# Side-chain swaps in a nanobody against a Sphaerotilus CAAX-type protease

The site posed a problem of mixed chemistry: greasy, aromatic helices were interrupted by ionizable side chains and bordered by loops, so a binder had to cover nonpolar surface without stranding polar groups. The target was the JDVT-CTERM system CAAX-type protease from Sphaerotilus, possibly one domain of it, and the binder was a 117-residue nanobody. All structures and binding effects here were computed, not measured.

Target sequence: MSSDAWWTTVQLLVIAPVLEEILWRAGLHETLLQRSQWPAARINLAVAFTFALAHGLRTPGSLWAWLTLLPAGYIGLLYQRRRQLLPCIVAHAAMNALWLGVTPSFP

Starting nanobody: QVQLQESGGGLVQAGGSLRLSCAASGSLSMFARLGWYRQAPGKQRELVAVIRLDRTRYADSVKGRFTISRDNAKNTVYLQMDSLRPEDTAVYYCNALKVNLGYSEYWGQGTQVTVSS

Numbering runs sequentially along each chain, without an antibody scheme. Each variant carried one binder swap and was compared with the parent, the best design up to that point.

## Leu53Gly

Leu53Gly was made in CDR2, and the predicted outcome was a decline in binding. Leucine had rested against target Ala5, Thr8 and Leu100. With glycine, the binder could not be placed reliably, suggesting that this nonpolar contact helped seat it.

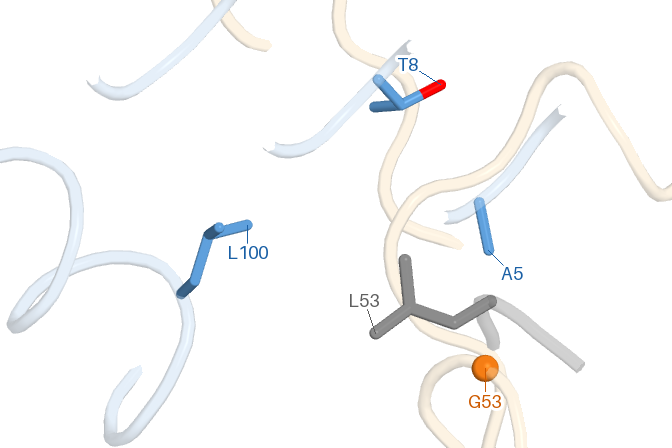
Leu53Gly near target Ala5, Thr8 and Leu100, with the old side chain gray, the new one orange and target residues blue. Each close-up shows one of several predicted models, with close polar atoms joined by dashes; the text goes by what most predictions agree on, which may be fewer bonds.

## Ala32Pro

The Ala32Pro variant's predicted affinity increased. In CDR1, alanine had only grazed target Thr8, Leu12 and Leu100, whereas proline settled against both leucines. Binder Met30 also gained contact with target Leu12 and Ala16, although binder Asn72 lost a hydrogen bond to target Asp4. The ring probably filled the greasy patch better and may have stiffened the loop. This variant became the parent.

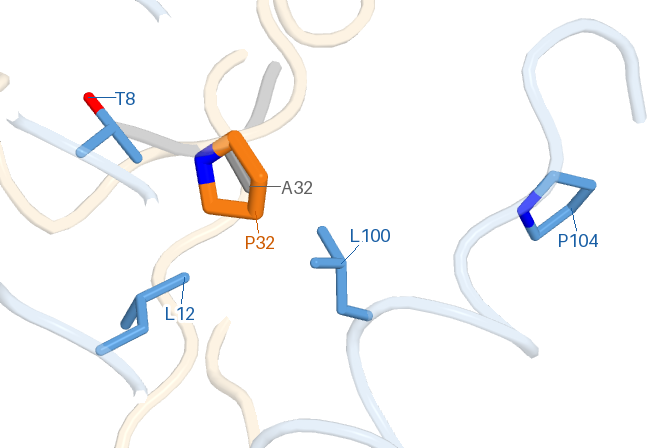
Ala32Pro beside target Thr8, Leu12 and Leu100.

## Asn100Ser

Relative to the parent, Asn100Ser lowered the modelled affinity. This CDR3 asparagine had hydrogen-bonded to a polar cluster of target Glu20, His55, His92 and Asn96. Serine kept the bonds to Glu20 and His55 but lost the others, probably because it was too short to span the cluster.

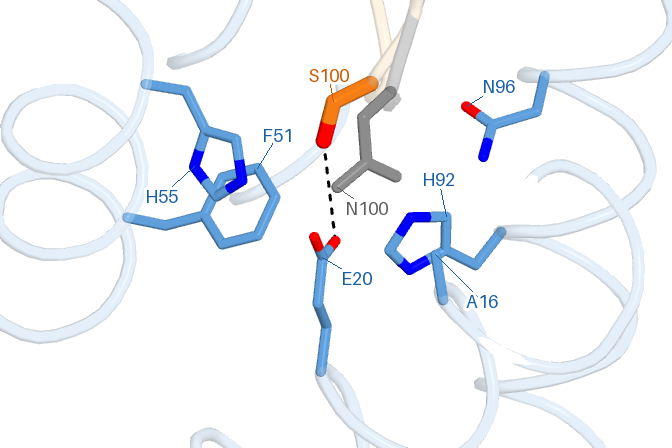
Asn100Ser among target Glu20, His55, His92 and Asn96.

## Asn100Asp

In silico, the Asn100Asp variant's affinity improved over the parent. Aspartate kept asparagine's reach and its hydrogen bonds to target His55, His92 and Asn96, and also lay against His55. The bond to target Glu20 gave way to a close approach of like charges. A carboxylate may have suited the histidines well enough to outweigh that repulsion. The swap was carried forward.

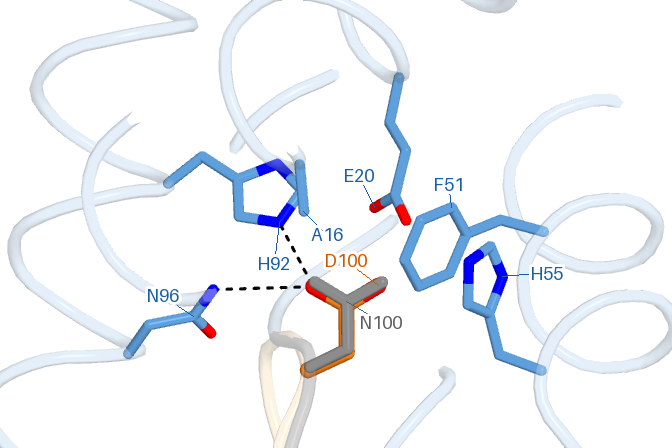
Asn100Asp among target Glu20, His55, His92 and Asn96.

## Leu53Gln

Leu53Gln was predicted to come out far behind the parent. Leucine's contacts with target Ala5 and Thr8 gave way to an uncertain binding arrangement. Since glycine had also fared poorly, the CDR2 position appeared to need nonpolar bulk, which a polar chain of similar size could not supply.

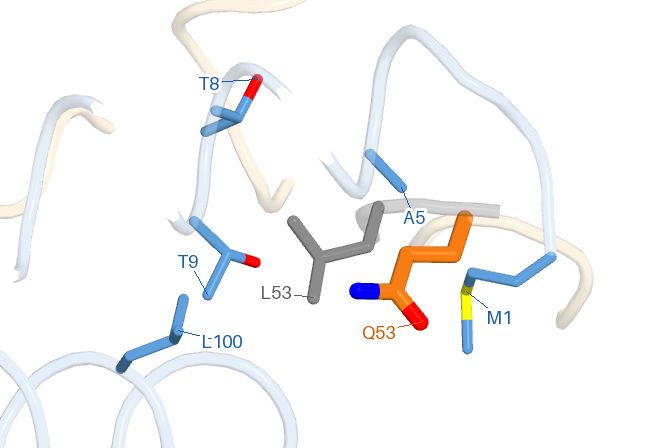
Leu53Gln near target Ala5, Thr8 and Leu100.

## Arg52His

Between Arg52His and the parent, the predicted advantage went to the variant. In CDR2, histidine traded arginine's hydrogen bond to the backbone of target Leu100 for packing against that residue, while keeping contact with target Pro104 and a hydrogen bond to target Thr103. Binder Arg33 gained bonds to the backbone of Thr103 and Pro104, so the compact ring may have let its neighbor fit better. Despite a new approach of like charges between binder Asp71 and target Asp4, this became the parent.

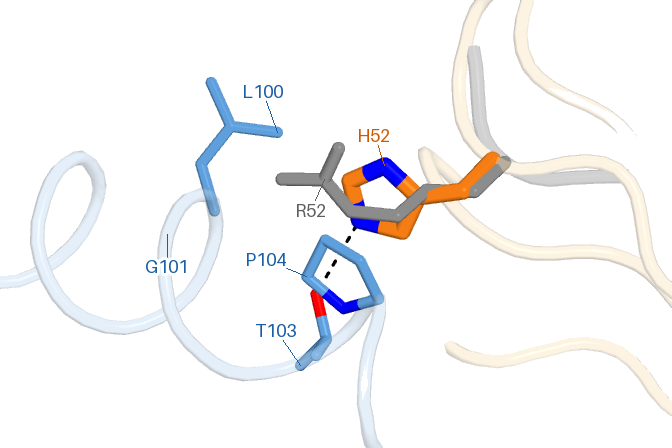
Arg52His beside target Leu100, Thr103 and Pro104.

## Leu101Met

With Leu101Met in CDR3, the predicted outcome was essentially no change. Both side chains occupied the pocket formed by target Phe51, Pro71, Ala72, Ile75, His92 and Met95, with the same backbone hydrogen bonds to target Asn96 and Trp99. The pocket seemed to accept either hydrophobic shape. The parent was retained, as in every tie.

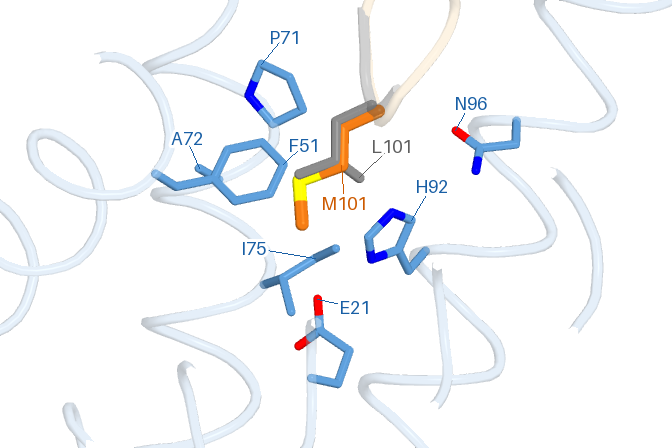
Leu101Met among target Phe51, Pro71, Ala72, Ile75 and His92.

## Asp54Ser

The Asp54Ser variant's predicted affinity was maintained. The CDR2 aspartate had touched target Met1 and hydrogen-bonded to target Ser2, while serine merely brushed this region. Bonds to a presumably mobile chain end may have been worth little.

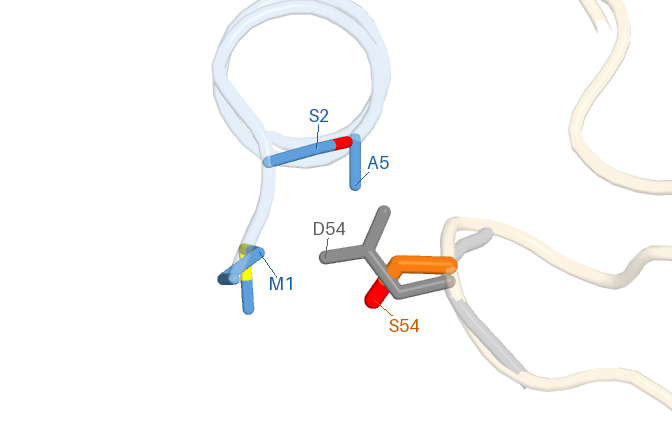
Asp54Ser near target Met1, Ser2 and Ala5.

## Tyr103Val

Tyr103Val neither raised nor lowered the modelled affinity appreciably. The CDR3 tyrosine had lain against target Trp64, Trp99 and Phe106, with a backbone hydrogen bond to Trp64. Valine kept only the packing against the tryptophans, which apparently sufficed.

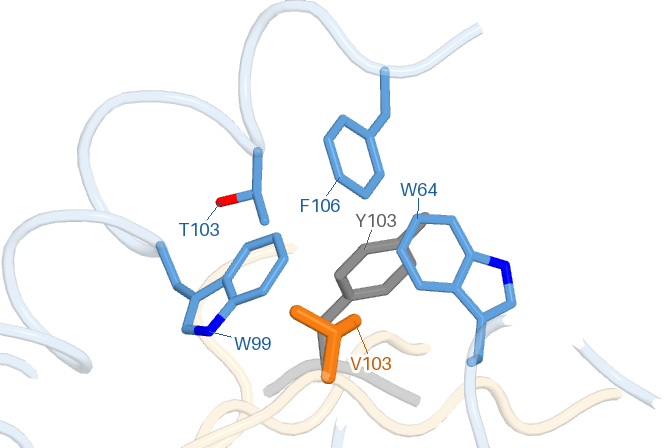
Tyr103Val beside target Trp64, Trp99 and Phe106.

## Arg33Val

In silico, the Arg33Val variant's affinity declined sharply. From CDR1, arginine had hydrogen-bonded to the backbone of target Thr103, Pro104, Phe106 and Pro107 and leaned on Phe106. Valine scarcely reached Thr103, and binder Arg57 and Leu97 also lost contacts with this stretch. Arginine's long chain and guanidinium donors probably held the target's C-terminal tail in place for its neighbors.

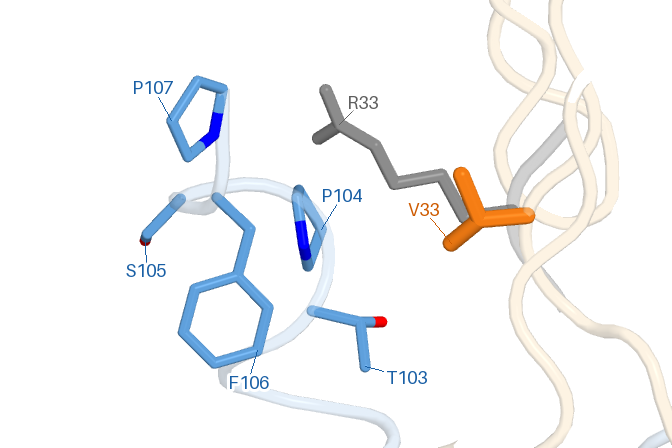
Arg33Val alongside target Thr103, Pro104, Phe106 and Pro107.

## Ser104Glu

Ser104Glu was predicted to come out level with the parent. This CDR3 swap exchanged a hydrogen bond to target Trp64 for a salt bridge with target Arg58 and a hydrogen bond to target Thr59. The lost bond and the cost of stripping water from the charges may have offset the gain.

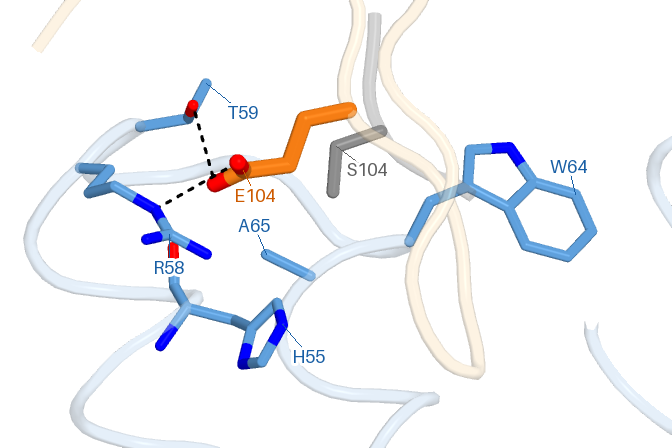
Ser104Glu near target Arg58, Thr59 and Trp64.

## Met30Ile

Met30Ile against the parent was a predicted tie. The CDR1 methionine had covered target Gln11, Leu12 and Ala16, while isoleucine only skimmed Gln11 and Leu12. New contacts may have compensated, including a hydrogen bond from binder Ser29 to target Gln11 and packing of binder Pro32 against target Thr8.

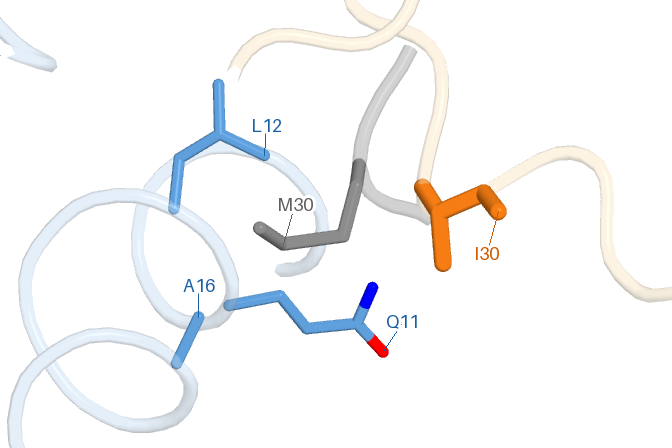
Met30Ile beside target Gln11, Leu12 and Ala16.

## Tyr106Asn

Tyr106Asn was made in CDR3, and the predicted outcome was little change. Tyrosine had rested on target Arg58, whereas asparagine made only glancing contact with target Thr59. The ring's contact therefore looked dispensable.

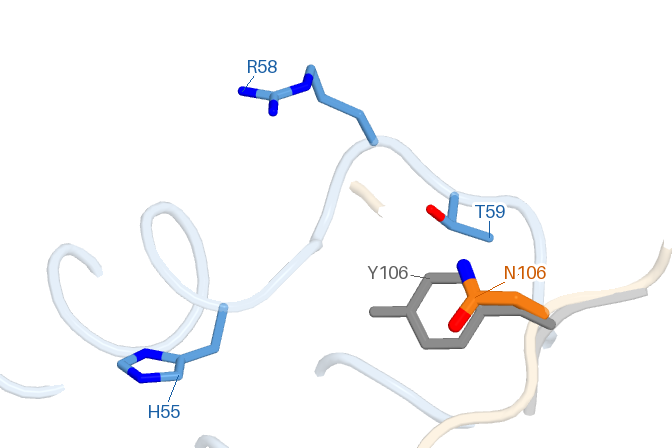
Tyr106Asn near target Arg58 and Thr59.

## Tyr103Pro

The Tyr103Pro variant's predicted affinity held steady. Proline lost the backbone hydrogen bond to target Trp64 and the contact with target Phe106, but nestled against target Trp64, Leu67 and Trp99. As with valine, modest nonpolar contact with the tryptophans seemed enough.

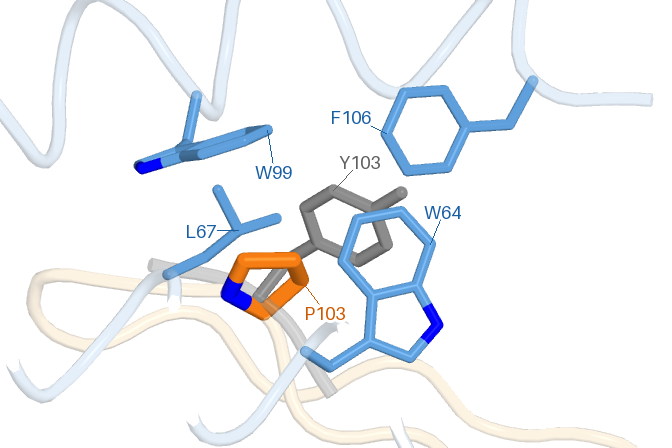
Tyr103Pro among target Trp64, Leu67, Trp99 and Phe106.

## Leu28Asn

Relative to the parent, Leu28Asn lowered the modelled affinity. This CDR1 leucine had only brushed target Thr8, and asparagine made no lasting contact, so direct contacts explained little. However, binder Ser29 lost its backbone bond to target Thr8, and binder Met30 and Arg33 lost contacts with target Gln11 and Pro107, respectively. Leucine may have supported the loop's shape.

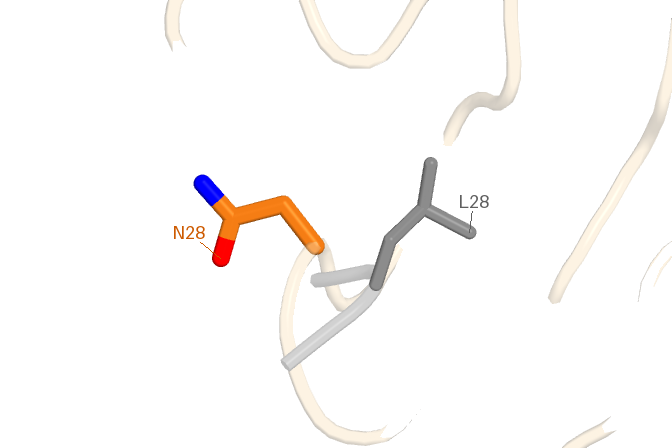
Leu28Asn, with no target residue close enough to be drawn.

## Gly102Asp

In silico, the Gly102Asp variant's affinity was on par with the parent. The CDR3 glycine had lightly touched target Trp99. Aspartate formed a salt bridge with target Arg58 and met target Thr68 and Pro71. As at binder position 104, pairing with Arg58 brought no clear benefit, perhaps because desolvation cancelled it.

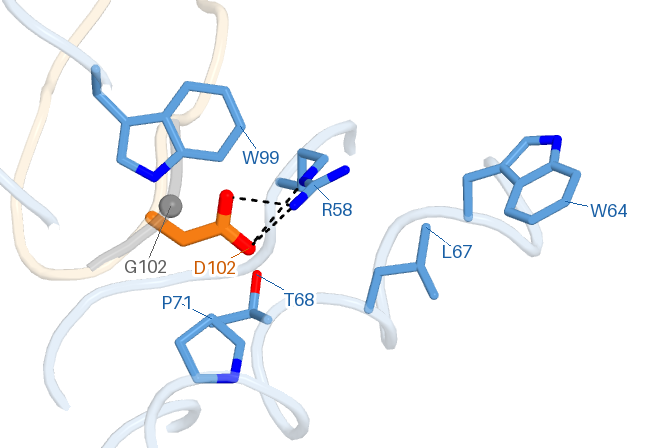
Gly102Asp near target Arg58, Thr68, Pro71 and Trp99.

## Tyr103Phe

Tyr103Phe was predicted to finish level with the parent. Phenylalanine preserved the packing against target Trp64, Trp99 and Phe106, though the backbone hydrogen bond to Trp64 disappeared. Together with valine and proline, it suggested that neither this bond nor the hydroxyl was needed.

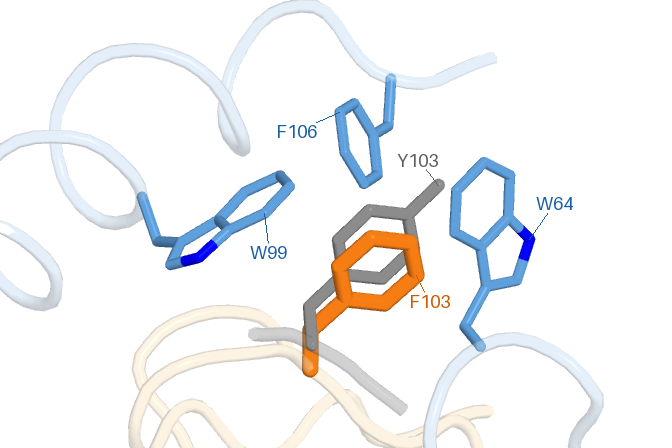
Tyr103Phe beside target Trp64, Trp99 and Phe106.

## The resulting design

The best design was Ala32Pro+Arg52His+Asn100Asp. It was predicted to bind far better than the starting nanobody, with a confidently modelled interface.

Final nanobody: QVQLQESGGGLVQAGGSLRLSCAASGSLSMFPRLGWYRQAPGKQRELVAVIHLDRTRYADSVKGRFTISRDNAKNTVYLQMDSLRPEDTAVYYCNALKVDLGYSEYWGQGTQVTVSS

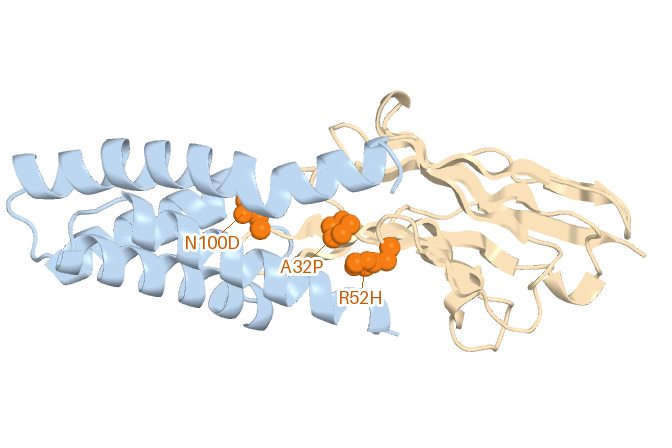
The whole final complex, with the target pale blue, the binder pale orange and side chains that differ from the start as orange spheres.

## What the predictions favored

In CDR3, the predictions favored aspartate at binder position 100, reaching target His55 and His92, and leucine or methionine at 101, filling the pocket around target Phe51 and Ile75. Nonpolar binder Pro32 and Leu53 suited the patch around target Ala5, Thr8, Leu12 and Leu100. At the target's C-terminal end, the preference was for binder Arg33 bonding to the backbone, with the compact His52 alongside.

The swaps to avoid, on these predictions, were those that removed Arg33's hydrogen-bond donors, took nonpolar bulk from Leu53, shortened position 100 to serine or made Leu28 polar. Binder positions 30, 54, 103 and 106 tolerated the replacements tried, and salt bridges from 102 or 104 to target Arg58 offered no computed advantage.